Designing a nanobody against a DUF6626 family protein

The binder covers a largely helical surface of a DUF6626 family protein from Pseudomonadota, where nonpolar side chains lie beside short loops bearing polar and charged groups. All structures and binding effects here are predictions and may be mistaken.

Target: MNNQTALNEIYNTLSNIGVVDTKREFYIDWLNRSEGYVRYLKHNNKQPSTDALAICSSKLKHYSKLLQQKKTTKMIELASVFTTYSTKLDLMICDNSTSKWMKQMNERTERTERIERIERIERTVH

Starting nanobody: EVQLQASGGGLVQAGGSLRLSCAASRSILWAYEAGWYRQAPGKQRELVASINSDDDTKYPDSVKGRFAISRDNAENTVYLQMNSLKPEDTAVYYCNTINPLGPEFWGQGTQVTVSS

Predicted complex (target, then binder):
Amino acid sequence: MNNQTALNEIYNTLSNIGVVDTKREFYIDWLNRSEGYVRYLKHNNKQPSTDALAICSSKLKHYSKLLQQKKTTKMIELASVFTTYSTKLDLMICDNSTSKWMKQMNERTERTERIERIERIERTVH
Amino acid sequence: EVQLQASGGGLVQAGGSLRLSCAASRSILWAYEAGWYRQAPGKQRELVASINSDDDTKYPDSVKGRFAISRDNAENTVYLQMNSLKPEDTAVYYCNTINPLGPEFWGQGTQVTVSS
């Protein structure tokens, strides 16, 4: 599941219970992003950032704790839904972060090997 | 945001009945609590009925057995059925709702006048 799909599921849940009215409101209040972020992502064919996922996850965790304290059946059920989504986002953040540093390691290794090849060539020509 | 519109007030003789409505502008399916309050001239605002997300209700002794709060989530509306009305029930009635993730919202008041 990609970042946009996961956030769309969360948006639909929040919209169904009346927490947000529009995707713009969701992006502003739950991702701490500007109103133009939706258009930016679409125009550039990009996924929401890992930072946006982290902000959403943090807010879900915060409200899950508050909802648990309400003690009604429906609020406890909603808290569980929020915790489930927060856990999903945290796992995606971890996967995204792992992919990022592994890519940086590979690029650094490739750069080092290229430099060593160039230096070997220079010594040979000499 | 939720906008609340209270209606159904009016003039009624003692012993009569009225039904107040509080319509919300969008879904209140998961509202933590909704309530009705009243304020008579020169008095403090007081709670007369509340309903939580599990449909548990609470009433002060002054109206218990005479007033009933209910909720219709499909219509986004909270009701107050007022029976066996007394002159001392004369007041401006207000509704509110508390969204579990946001601030409480208040409706405009509706006047209820009970003549002897």
């Amino acid at each position: 599941m990609n970042n946009q799909t996961a956030l769309n599921e969360i948006y639909n849940t929040l919209s169904n219970i009346g927490v947000v009215d529009t995707k713009r409101e969701f992006y502003i209040d739950w991702l701490n992003r500007s109103e133009g972020y939706v258009r930016y992502l679409k125009h550039n064919n990009k996924q929401p950032s890992t930072d946006a996922l982290a902000i959403c996850s943090s807010k879900l965790k915060h409200y899950s704790k508050l909802l648990q304290q309400k003690k009604t059946t429906k609020m406890i059920e909603l808290a569980s839904v929020f915790t489930t989504y927060s856990t999903k986002l945290d796992l995606m953040i971890c996967d995204n972060s792992t992919s990022k540093w592994m890519k940086q390691m590979n690029e650094r290794t490739e750069r080092t090997e290229r430099i060593e090849r160039i230096e070997r060539i220079e010594r040979t020509v000499h | 945001e939720v906008q609340l519109q209270a209606s159904g007030g009016g003039l009624v003789q003692a012993g009569g009945s009225l039904r107040l409505s509080c319509a919300a502008s969008r879904s209140i399916l998961w509202a933590y609590e909704a309530g009705w309050y009243r304020q008579a001239p020169g008095k403090q605002r007081e709670l007369v009925a509340s309903i939580n997300s599990d449909d548990d209700t609470k009433y002060p002794d002054s109206v218990k057995g005479r007033f009933a709060i209910s909720r219709d989530n499909a219509e986004n509306t909270v009701y107050l059925q007022m029976n066996s009305l007394k002159p001392e029930d004369t007041a401006v009635y207000y509704c509110n709702t508390i969204n579990p993730l946001g601030p409480e919202f208040w409706g405009q008041g509706t006047q209820v006048t009970v003549s002897s």

Numbering is sequential along each chain, not by an antibody scheme. Initially, the binder's CDR1 loop meets target Ile17, Gly18, Asp21 and Lys74, CDR2 meets the region of target Thr72, and CDR3 touches mostly nonpolar side chains. Each round changes the template, the best binder so far.

Round 1. What happens when Leu101 in CDR3 changes to Phe? Result: the design ranks better and becomes the template. Leucine touches target Val19, Trp30, Tyr63, Leu67 and Phe82, whereas the ring lies against Tyr63, Leu66, Leu67 and Lys70. The binder shifts, its Ser27 gains hydrogen bonds to the target backbone, and its Arg26 switches salt bridges from target Asp21 to Glu25. The benefit may therefore extend beyond the ring.

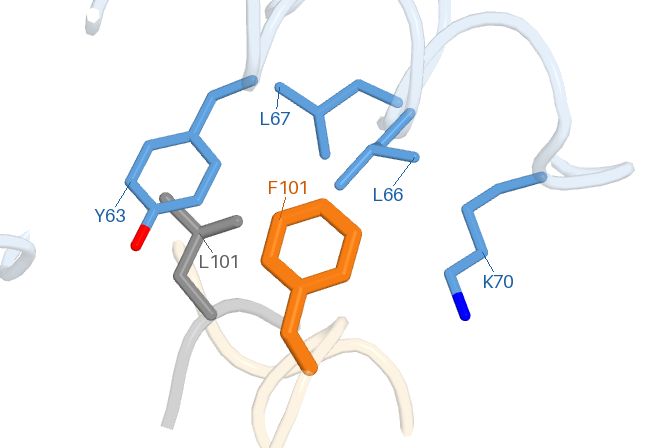
Leu101 to Phe beside target Tyr63, Leu66, Leu67 and Lys70, with the old side chain gray (overlaid on the new pose), the new one orange and target residues blue. In every panel, a dashed line is a polar contact in that particular model; the text goes by what most predictions agree on, which may be fewer bonds.

Round 2. How does CDR1 take Leu29 to Tyr together with Tyr32 to Ile? Result: this is a far poorer predicted binder. Residue 29 moves from target Ile17 to Lys74, and residue 32 keeps target Lys70 and Met75 but loses Thr72. The binder shifts and its Ser27 and Trp30 lose hydrogen bonds to the target backbone. Neither change can be blamed individually.

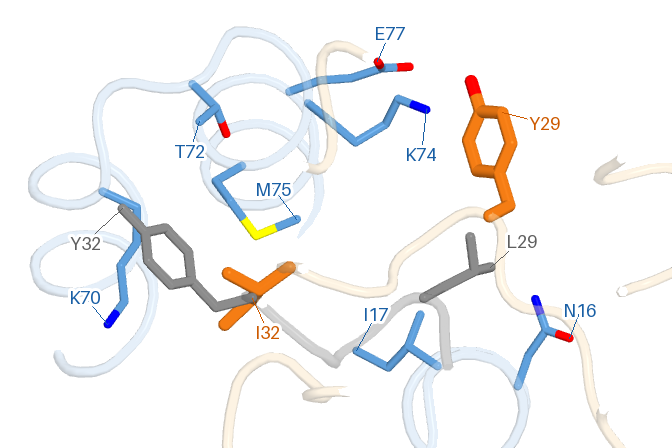
Leu29 to Tyr and Tyr32 to Ile, with target Ile17, Lys70, Thr72, Lys74 and Met75.

Round 3. What about Tyr32 to Ile alone? Result: it ranks far worse. Tyrosine rests on target Lys70, Thr72 and Met75, while isoleucine only grazes Lys70 and Met75. Binder Ser27 again loses its hydrogen bonds. In this template, the shorter side chain seems unable to replace the ring.

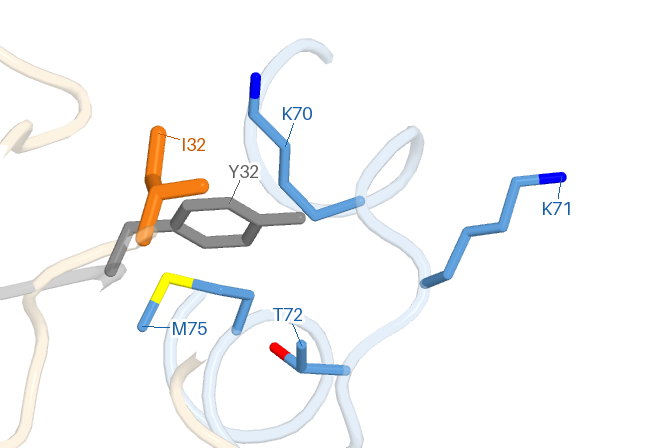
Tyr32 to Ile, with target Lys70, Thr72 and Met75.

Round 4. What follows from changing Leu29 to Gly? Result: the design is predicted to bind more weakly. Leucine leans on target Ile17, but glycine merely skims Ser15 through Gly18. The binder moves, and its Arg26 and Ser27 lose hydrogen bonds to the target backbone. Removing the side chain may loosen CDR1.

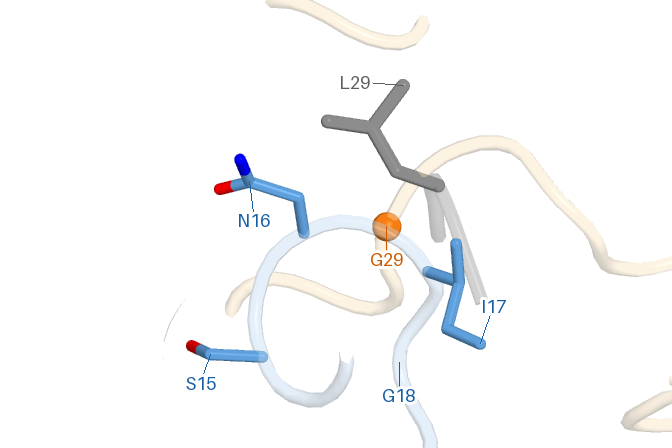
Leu29 to Gly, with target Ser15 through Gly18.

Round 5. How do Arg26 to Tyr and Trp30 to Phe fare in CDR1? Result: the pair ranks far worse. Tyrosine gives up arginine's salt bridge to target Glu25 and hydrogen bond to Gly18. In the shifted pose, phenylalanine keeps target Ile17 and Leu78 but loses Val19, Leu67 and Phe82. Lost charge, reduced nonpolar contact or both could be responsible.

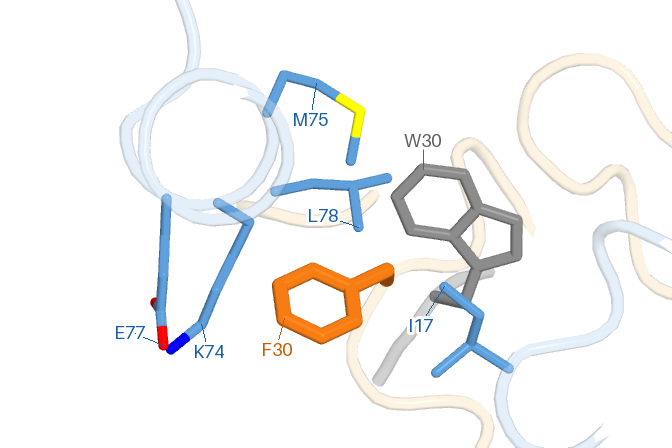
Trp30 to Phe, with target Ile17, Lys74, Met75, Glu77 and Leu78.

Round 6. What does Ser27 to Tyr do in the same loop? Result: predicted binding is much weaker. Serine hydrogen-bonds to the backbone of target Asn16 and Ile17, whereas tyrosine finds no lasting contact and the binder shifts. The ring is probably too bulky for so close an approach.

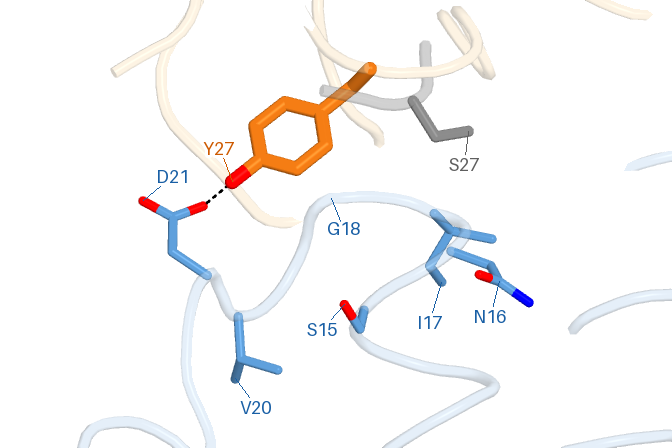
Ser27 to Tyr, with target Asn16, Ile17 and their neighbors.

Round 7. Suppose Tyr32 to Ile comes with Phe101 to Val? Result: the combination ranks worse. Ile32 touches target Lys70 and Met75 but not Thr72. Val101 keeps target Tyr63 and exchanges the ring's other partners for Val19, Trp30 and Phe82. The binder shifts and its Ser27 loses its hydrogen bonds. The setback is milder than in round 3, suggesting that valine makes Ile32 easier to accommodate.

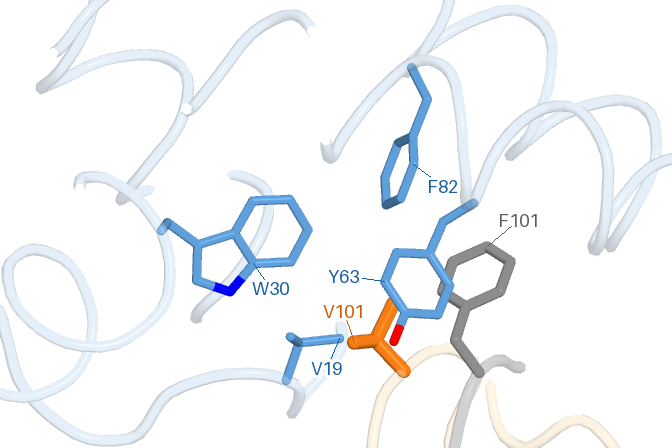
Phe101 to Val, with target Val19, Trp30, Tyr63 and Phe82.

Round 8. How does CDR2 respond to Asn52 to Lys? Result: the design is a far poorer predicted binder. Asparagine sits against target Thr72, but with lysine no reliable binding arrangement emerges. A long, positive side chain may fit badly near the target's lysines, though there are no contacts to confirm this.

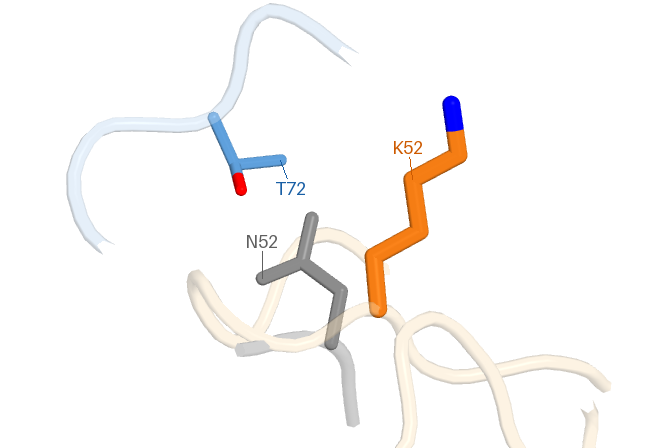
Asn52 to Lys, with target Thr72.

Round 9. What is the effect of Ser27 to Thr? Result: it ranks worse. Threonine retains a hydroxyl, yet loses serine's hydrogen bonds and only brushes target Asn16 and Gly18. Even one added methyl group appears to hinder the approach to the backbone.

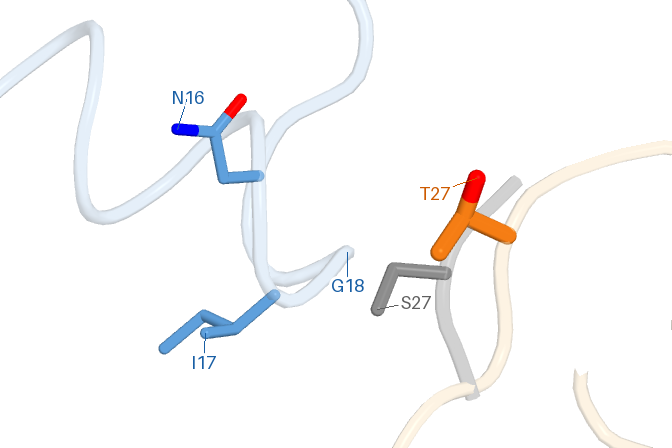
Ser27 to Thr, with target Asn16, Ile17 and Gly18.

Round 10. What if CDR3 takes Phe101 to Val and Pro103 to Lys? Result: the design is predicted to bind more tightly, and both changes enter the template. Val101 touches target Val19 and Tyr63. Where proline had no stable contact, Lys103 forms a salt bridge with target Glu25. The binder shifts, its Arg26 moves from Glu25 to Asp21, and its Glu1 backbone hydrogen-bonds to Asp21 too. Pairing both target acids plausibly helps, but this round cannot separate the changes.

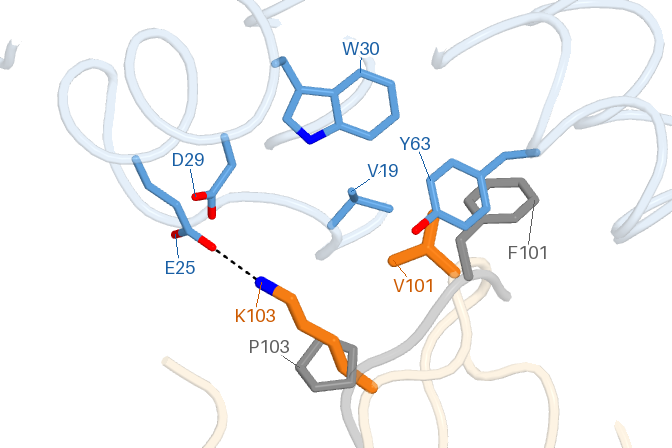
Phe101 to Val and Pro103 to Lys, with target Val19, Glu25, Asp29, Trp30 and Tyr63.

Round 11. How does this template take Tyr32 to Asn? Result: it ranks worse. Tyrosine's contacts with target Lys70 and Met75 give way to a faint touch on Ile17, and binder Trp30 loses target Leu78. A short amide seems a poor match for methionine and the hydrocarbon stem of lysine.

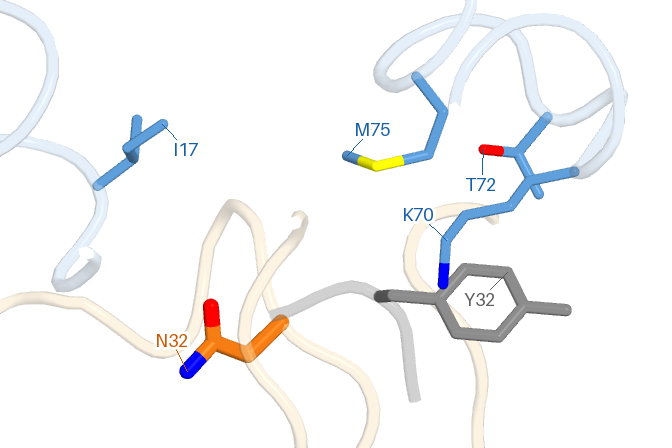
Tyr32 to Asn, with target Ile17, Lys70, Thr72 and Met75.

Round 12. And Tyr32 to Ser? Result: this is also a poorer predicted binder. Serine makes no persistent contact, leaving target Lys70 and Met75 behind, and binder Glu1 loses its bond to target Asp21. Small polar groups apparently cannot fill this space.

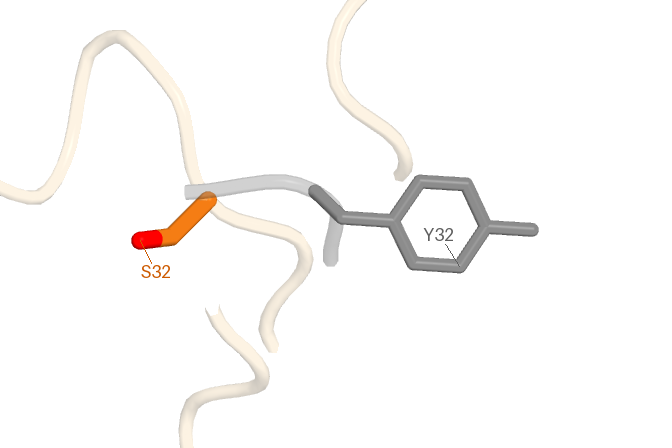
Tyr32 to Ser, with no target residue near enough to draw.

Round 13. What does Tyr32 to Ile do here? Result: the design ranks better and becomes the template. Isoleucine keeps target Lys70 and Met75 and adds Leu67, a suitable nonpolar partner. This sequence differs from round 7's only by Lys103, so that residue matters in this combination, perhaps by favoring a pose that seats Ile32 well.

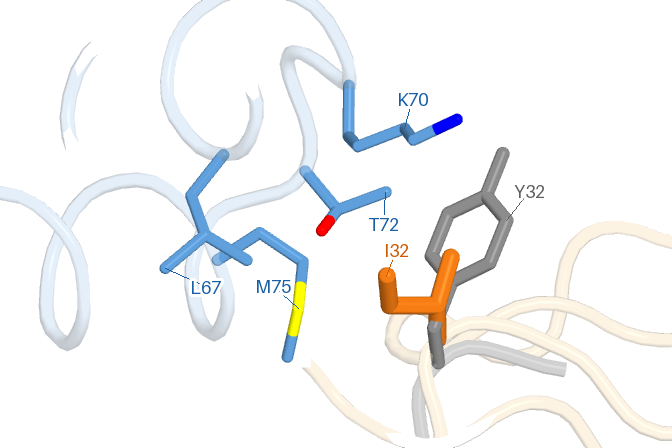
Tyr32 to Ile, with target Leu67, Lys70, Thr72 and Met75.

Round 14. What comes of Asn99 to Gly with Pro100 to Ile in CDR3? Result: the design is predicted to bind far more weakly. Glycine loses asparagine's hydrogen bond to the backbone of target Gly18. Ile100 keeps target Val19 and trades Ile17 and Leu78 for Leu67, Met75 and Phe82, while binder Ile32 loses Leu67. The missing bond, a more flexible loop or competition for Leu67 could each contribute.

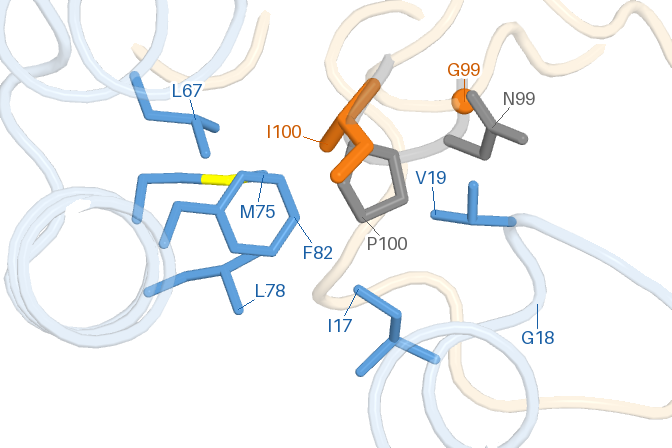
Asn99 to Gly and Pro100 to Ile, with target Ile17, Gly18, Val19, Leu67, Met75, Leu78 and Phe82.

Round 15. What about Leu29 to Phe in CDR1? Result: it ranks about the same, and the template stays. Leucine scarcely reaches target Lys74, while Phe29 rests against it and adds a hydrogen bond through its own backbone. Binder Arg71 also comes near Lys74, and repulsion may offset the gain.

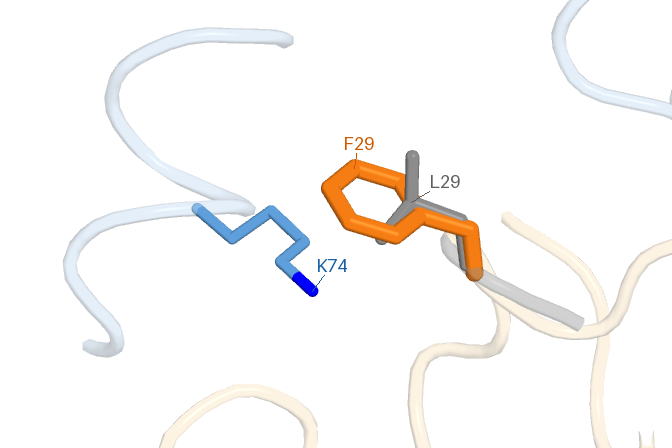
Leu29 to Phe, with target Lys74.

The best design is that of round 13, carrying Tyr32 to Ile, Leu101 to Val and Pro103 to Lys. It ranks far better than the start, and its interface is predicted with confidence.

Final nanobody: EVQLQASGGGLVQAGGSLRLSCAASRSILWAIEAGWYRQAPGKQRELVASINSDDDTKYPDSVKGRFAISRDNAENTVYLQMNSLKPEDTAVYYCNTINPVGKEFWGQGTQVTVSS

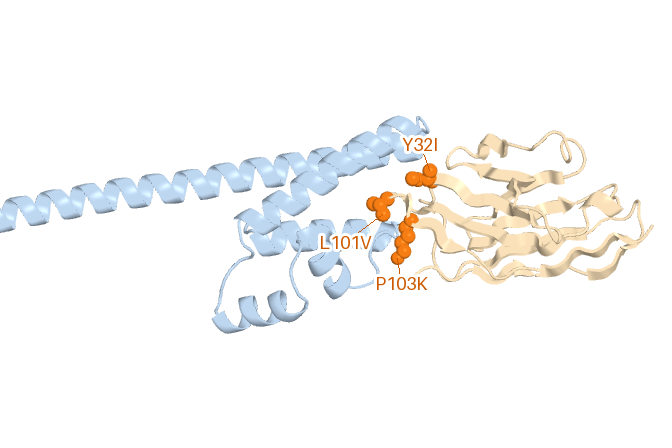
The final complex, with the target pale blue, the binder pale orange and side chains that differ from the start as orange spheres.

What does this target want? The predictions favor nonpolar side chains at the center: binder Trp30 on target Ile17, Lys74 and Leu78; Ile32 on Leu67, Lys70 and Met75; Pro100 on Ile17, Val19 and Leu78; and Val101 on Val19, Trp30 and Tyr63. Ile32 is favored only with both Val101 and Lys103 present.

Around that center, they favor positive side chains, Arg26 and Lys103, toward target Asp21 and Glu25. Compact polar residues complete the interface: binder Asn99 bonds to the backbone of target Gly18, while Asn52, Ser53 and Asp54 hold the Thr72 and Thr73 loop.

On the binder, the predictions discourage small polar residues at 32, lysine at 52, and the paired replacements tried at 26 and 30 or 99 and 100. In the earlier, Phe101 template, they also discourage glycine at 29 and enlarging Ser27.